Q: The target is a phage gp6-like head-tail connector protein from Aerococcaceae.

Target sequence: MNYLTPIINAKQIAESQRYGEQELPFIERLVLGAQALLYNAGAFIPDNPLCKVVVEMIVAHWLENRDSMNFDMKNVYNLPIAIRAQISSLQFFCELEKGDPS

Starting minibinder: MRRALKKLLAEKQSDLVEYAGEARKTDSPIAKELIRKIRKSIKKAVKMIENMLAKPKASDEEYKRLIAQIEETMILNAAYGMQVMEEKRAQ

Structure prediction before any mutation:
């Protein structure tokens, strides 16, 4: 399972969040940060549609709250309820897919 | 499976309480309606999980169908959740 490979397209996020191409390298870094956050929470499922949406939600949150990323990375309970609710659902799905020796 | 479902059930019940608080905090009718849809969807998922846990002899097919329904519900909730975040941003 490789959380260092983006599972969503940063260009698509820039378009949906109304950012220009100049910000694409930053958005790419946020995608990987969101994936790392989910991986560490036991909630990263790279081929799962919900996981892709949640990565997008986290990136959108950080684009609007540029000083929040370190705070959120320290404790996922700092994230908005709309995101936290999905993380717990992903933990459930992740638990169903993973067996020993994970 | 049943232990994982019990944990998910408790988490979704907690989400209902938290979203009720979010609805009380906002003055936006749009945000309140989005949260109402989210809570309605979560209540549906809670009921499906409760019904499954009441069955001592659920089949593998019943579990697979429940899991698919939960996933579909959570994707819808994520879409509404994104809109709540966007509505909060607009305030």
């Amino acid at each position: 399972m490789n959380y260092l490979t983006p599972i969503i397209n940063a260009k698509q996020i820039a378009e949906s969040q109304r950012y220009g191409e100049q910000e694409l390298p930053f958005i790419e870094r946020l995608v990987l940060g969101a994936q790392a956050l989910l991986y560490n929470a036991g909630a990263f499922i790279p081929d799962n549609p919900l996981c892709k949406v949640v990565v997008e939600m986290i990136v959108a949150h950080w684009l609007e709250n540029r000083d929040s990323m370190n705070f959120d990375m320290k404790n996922v309970y700092n994230l908005p309820i709309a995101i936290r609710a999905q993380i717990s659902s992903l933990q459930f799905f992740c638990e169903l897919e993973k067996g020993d020796p994970s | 499976m049943r232990r994982a479902l019990k944990k998910l059930l408790a988490e979704k019940q907690s989400d209902l309480v938290e979203y009720a608080g979010e609805a009380r905090k906002t003055d936006s009718p749009i945000a309140k309606e989005l949260i109402r849809k989210i809570r309605k969807s979560i209540k549906k998922a809670v009921k499906m999980i409760e019904n499954m846990l009441a069955k001592p002899k659920a089949s593998d097919e019943e579990y697979k169908r429940l899991i698919a329904q939960i996933e579909e519900t959570m994707i819808l909730n994520a879409a509404y959740g994104m809109q709540v975040m966007e509505e909060k941003r607009a305030q």

A: All structures and binding effects here are computed rather than measured, so they may be mistaken.

Q: What does the first round, Leu8Met+Glu86Lys in the binder, do?

A: It is predicted to be harmless. Methionine keeps leucine's contact with target Phe92 and also reaches Ser89. Binder position 86 only grazes target Gln17 with either charge. The starting design remains the running best.

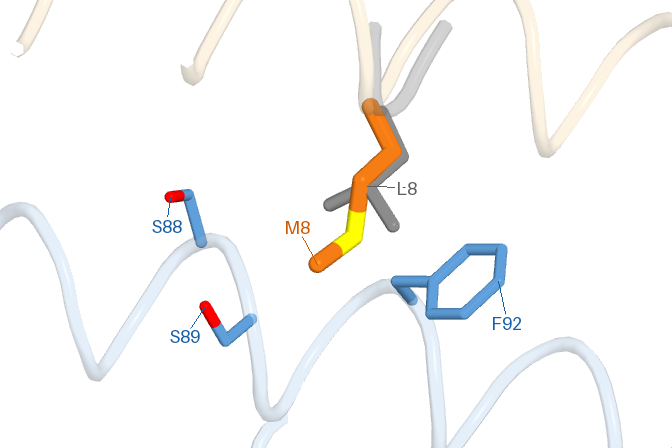
Leu8Met is shown with target Ser88, Ser89 and Phe92, with the old side chain gray, the new one orange and target residues blue. Each close-up shows one of several predicted models, with close polar atoms joined by dashes; the discussion ignores those that don't recur across predictions.

Q: What about Met1Ser+Leu8His?

A: Computed binding holds level, and neither is kept. Serine gives up methionine's contact with target Leu96, which binder Tyr63 now meets. His8 lies against target Phe92 and Ser89, while binder Glu11 leaves target Ser88.

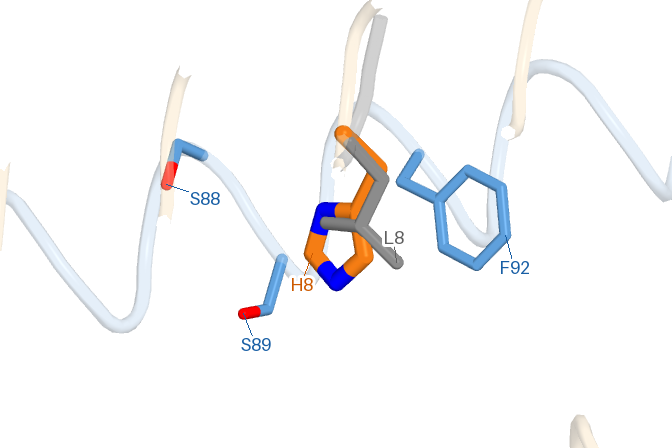
Leu8His appears beside target Ser88, Ser89 and Phe92.

Q: And Ala4Arg, in the binder's first helix?

A: The modelled interface is about as good as before. Arginine keeps the contact with target Phe92 and forms salt bridges to Glu95 and Asp100. Exposed charge pairs compete with water, which may explain the lack of gain. Alanine stays.

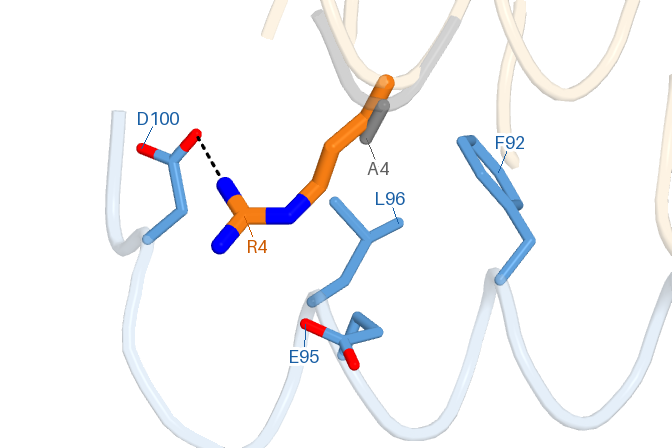
Ala4Arg is drawn with target Phe92, Glu95, Leu96 and Asp100.

Q: How does Tyr19Trp+Asn77His fare?

A: It underperforms in silico and is dropped. The larger Trp19 adds target Ala82 to its contact with Ile81. His77 hydrogen-bonds to target Gln86, which asparagine only brushed. These gains don't explain the decline, and neither replacement can be singled out.

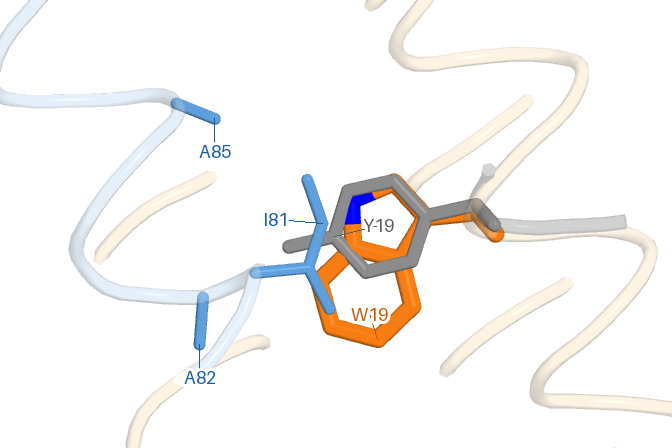
Tyr19Trp is shown near target Ile81, Ala82 and Ala85.

Q: What happens with Lys12Tyr?

A: Computed binding is essentially unchanged, so lysine stays. It hydrogen-bonds to target Ser88, Ser89 and the Ala85 backbone, whereas tyrosine keeps only the Ser89 bond. The full network seems dispensable.

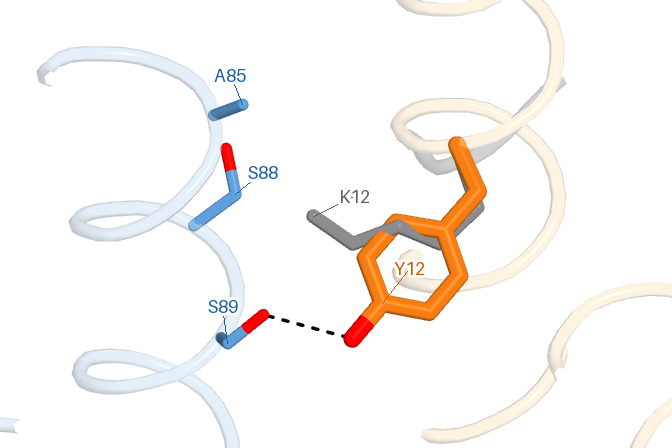
Lys12Tyr appears with target Ala85, Ser88 and Ser89.

Q: And Glu18Ile+Met74Thr?

A: The pair is predicted to be harmless, but isn't adopted. Ile18 still touches target Ile81 but cannot keep glutamate's salt bridge to Arg84. Thr74, in the third helix, retains target Leu50 and Ser89, and its hydroxyl bonds to the latter. Losses and gains may cancel.

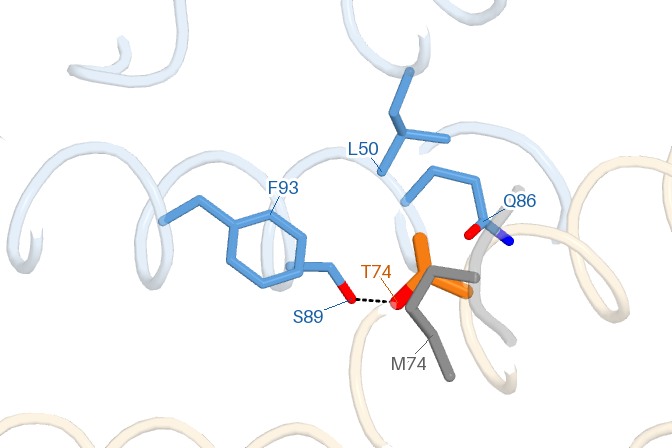
Met74Thr is drawn among target Leu50, Gln86, Ser89 and Phe93.

Q: What follows from Glu18Asp+Met85Arg?

A: The modelled interface deteriorates, and both are discarded. Asp18 preserves the contacts with target Ile81 and Arg84. Arg85 abandons methionine's seat against target His61, Ala82 and Ile83, instead bonding to Gln17 and the Ala60 backbone and pairing with Glu64. Losing that largely nonpolar fit is the likelier cause, though it isn't tested alone.

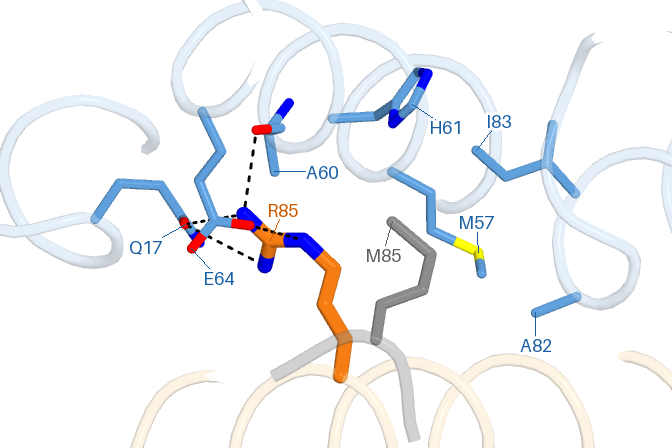
Met85Arg is shown with target Gln17, Ala60, His61, Glu64, Ala82 and Ile83.

Q: How about Lys12Ile+Ala78Thr?

A: Computed binding goes down, so the starting design stands. Isoleucine has no polar group to take over lysine's hydrogen bonds and makes no lasting target contact. Thr78 reaches target Val53 and hydrogen-bonds to Gln86, where alanine simply rested. Either the lost bonds or crowding by branched threonine could be responsible.

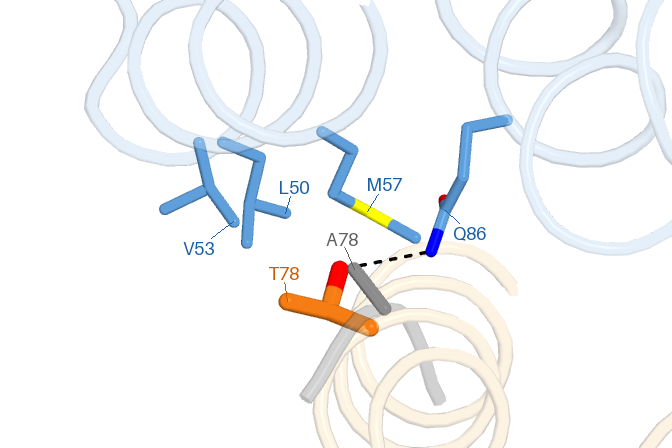
Ala78Thr appears with target Leu50, Val53, Met57 and Gln86.

Q: What does Tyr19Phe+Ile67Val do?

A: It performs about equally in silico and isn't kept. Phe19 adds target Ala82 and Ala85 to Ile81, while Val67 adds target Phe92 to Phe93 and Leu96. Both mostly nonpolar patches seem to accept slightly smaller hydrophobic partners.

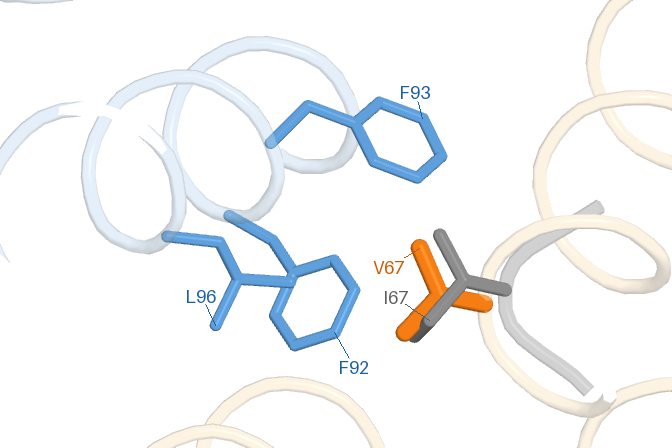
Ile67Val is drawn against target Phe92, Phe93 and Leu96.

Q: And Asn77Glu+Met82Phe?

A: The modelled interface improves, making this the running best. Glu77 turns a faint contact with target Gln86 into a hydrogen bond. Phe82 keeps target Glu56 and Met57 and extends to Ala60, its rigid ring plausibly covering that surface better. Binder Lys12 loses its bond to target Ser88. The credit can't be divided between the replacements.

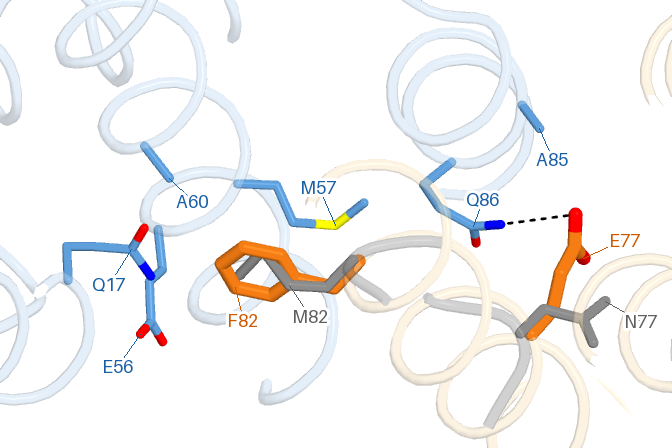
Met82Phe and Asn77Glu are shown with target Glu56, Met57, Ala60 and Gln86.

Q: On that design, what does Glu71Tyr+Arg89Asn do?

A: Computed binding hardly moves, and neither is retained. Tyr71 preserves the contacts with target Asn48 and Phe93, and also leans on Leu50 and bonds to its backbone. The shorter Asn89 still touches target Glu64 but loses arginine's bond to Gln17, perhaps offsetting that gain.

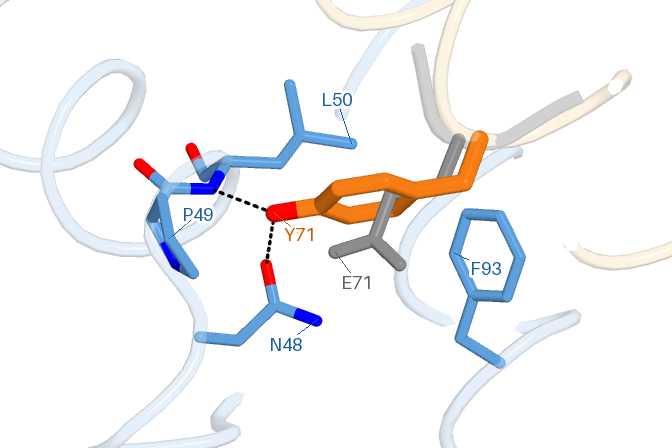
Glu71Tyr appears with target Asn48, Pro49, Leu50 and Phe93.

Q: What about Ala4Tyr?

A: It is predicted to be harmless, without displacing the running best. The ring touches target Glu95 as well as Phe92, while binder Ile70 leaves target Phe93. As with arginine, extra reach here appears to buy little.

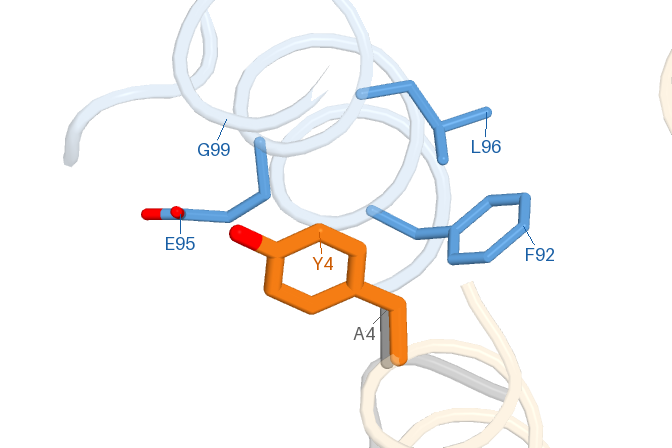
Ala4Tyr is drawn near target Phe92, Glu95 and Leu96.

Q: And Glu11Lys?

A: The modelled interface is no better or worse, so glutamate stays. Either side chain rests against target Ser88, which is uncharged and may therefore tolerate the reversal. A new salt bridge from binder Lys7 to target Glu95 brings no net benefit.

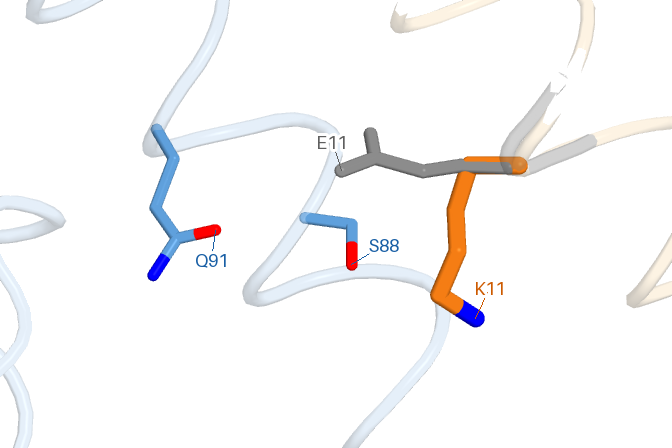
Glu11Lys is shown beside target Ser88 and Gln91.

Q: How does Met1Ser fare by itself?

A: It outperforms the running best in silico and takes its place. Serine at the binder's tip only skims target Leu96, where methionine rested. Binder Tyr63 now meets target Leu96, Leu66 meets Phe92 and Ile70 meets Ser89, although some contacts lapse, including binder Glu71's bond to target Asn48. Removing bulk may let the third helix settle closer. Tyr63 gained the same contact in round two with no overall benefit, so the effect may depend on Leu8 or the replacements adopted since.

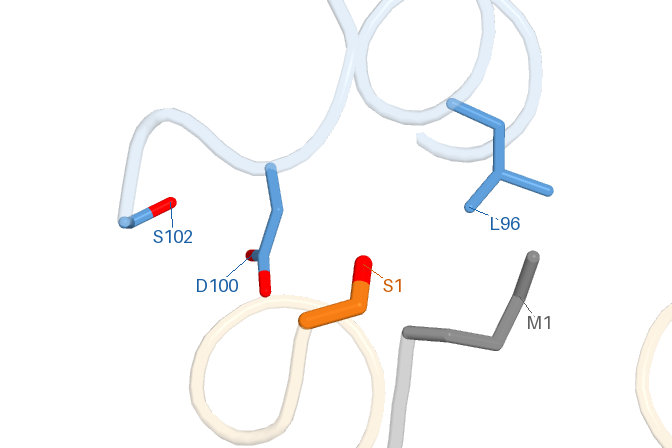
Met1Ser appears with target Leu96, Asp100 and Ser102.

Q: What does Glu11Asn do from there?

A: Computed binding stays level, and it isn't kept. Glutamate now only grazes target Ser88 and Gln91, while asparagine sits against Ser88. That small polar contact seems to matter little.

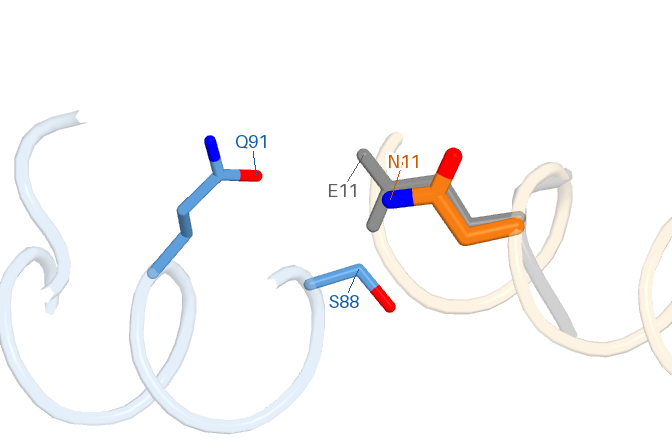
Glu11Asn is drawn with target Ser88 and Gln91.

Q: And Arg89Gln?

A: It is predicted to be harmless, though arginine stays. Arginine bonds to target Gln17 and forms a salt bridge with Glu64, but lies near the target's positive Arg18. Neutral glutamine hydrogen-bonds to Glu64, plausibly giving up attraction and repulsion together.

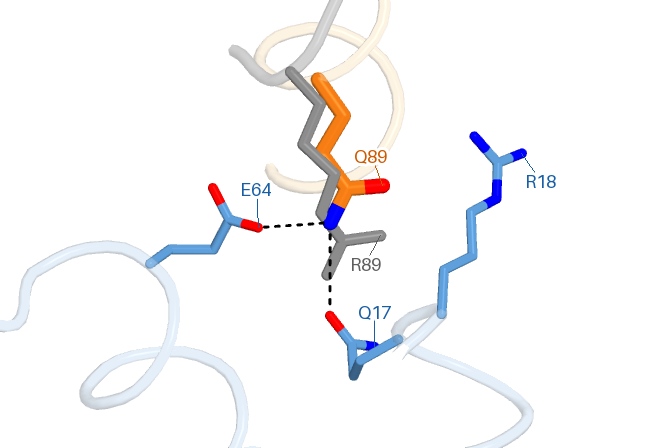
Arg89Gln is shown with target Gln17, Arg18 and Glu64.

Q: What about Glu11Asn+Lys88Arg?

A: The pair matches the running best in silico and is set aside. Asn11 again meets target Ser88, and binder position 88 hardly reaches target Asn65 as lysine or arginine. Since Glu11Asn alone was neutral, Lys88Arg appears neutral too.

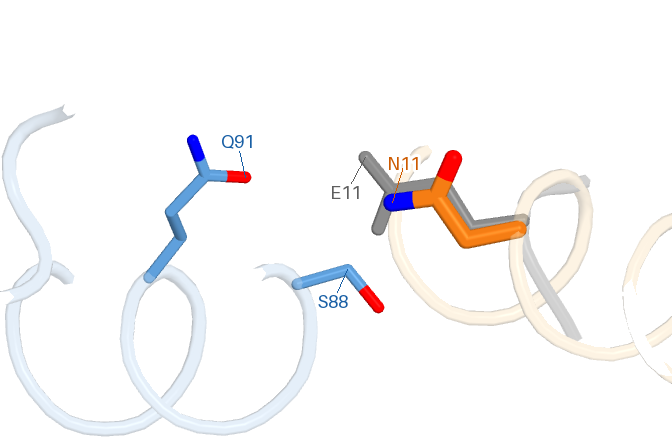
Glu11Asn appears beside target Ser88 and Gln91.

Q: And Leu8Phe?

A: The modelled interface holds steady, so leucine stays. Like methionine and histidine, phenylalanine touches target Ser89 as well as Phe92. Elsewhere, binder Lys7 and Glu11 gain polar contacts while Asp15 and Ile70 lose some packing.

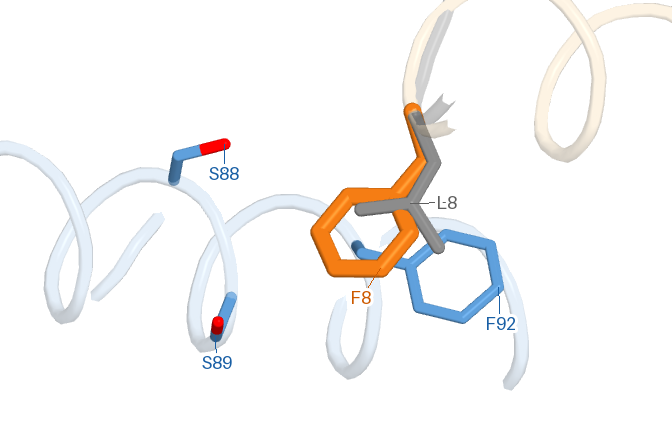
Leu8Phe is drawn with target Ser88, Ser89 and Phe92.

Q: Which design is best overall?

A: The one carrying Met1Ser+Asn77Glu+Met82Phe. Its computed binding is far better than the starting design's, and its interface is predicted with confidence.

Final sequence: SRRALKKLLAEKQSDLVEYAGEARKTDSPIAKELIRKIRKSIKKAVKMIENMLAKPKASDEEYKRLIAQIEETMILEAAYGFQVMEEKRAQ

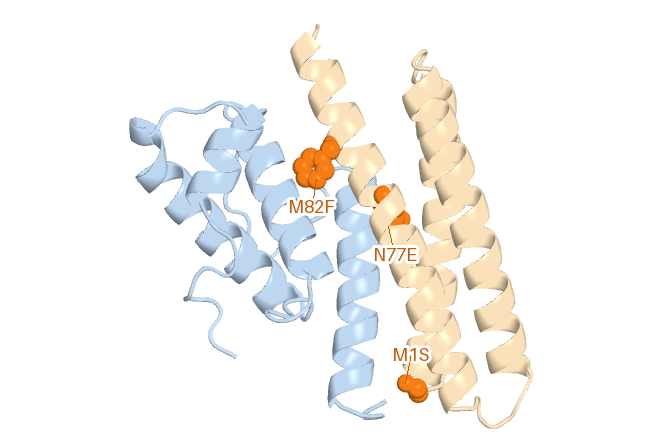
The final complex is shown with the target pale blue, the binder pale orange and side chains that differ from the start as orange spheres.

Q: What does this target want from a binder?

A: The predictions favor broad, mostly hydrophobic coverage of its helices. Binder Ala4, Leu5, Leu8, Tyr63 and Leu66 surround target Phe92, while Ile67, Ile70, Glu71 and Met74 cover Phe93. A small serine at binder position 1 is favored in this setting, leaving target Leu96 to Tyr63 and Ile67.

Further along, they favor binder Phe82 against target Glu56 and Met57, together with Glu77 beside target Gln86. Nonpolar Met85 suits target Met57, Ala60 and His61, and a tyrosine or phenylalanine at binder position 19 suits target Ile81. Position 12 appears to want a side chain able to hydrogen-bond to target Ser89. Binder Glu18 and Arg89 pair with target Arg84 and Glu64, but those salt bridges seem replaceable, and binder positions 4, 8 and 11 tolerate varied side chains.

The combinations to avoid are Tyr19Trp+Asn77His, Glu18Asp+Met85Arg and Lys12Ile+Ala78Thr, though no member is shown to be harmful alone. Each adds a hydrogen bond and still lowers computed binding, so the predictions give no reason to chase polar contacts at the expense of overall fit.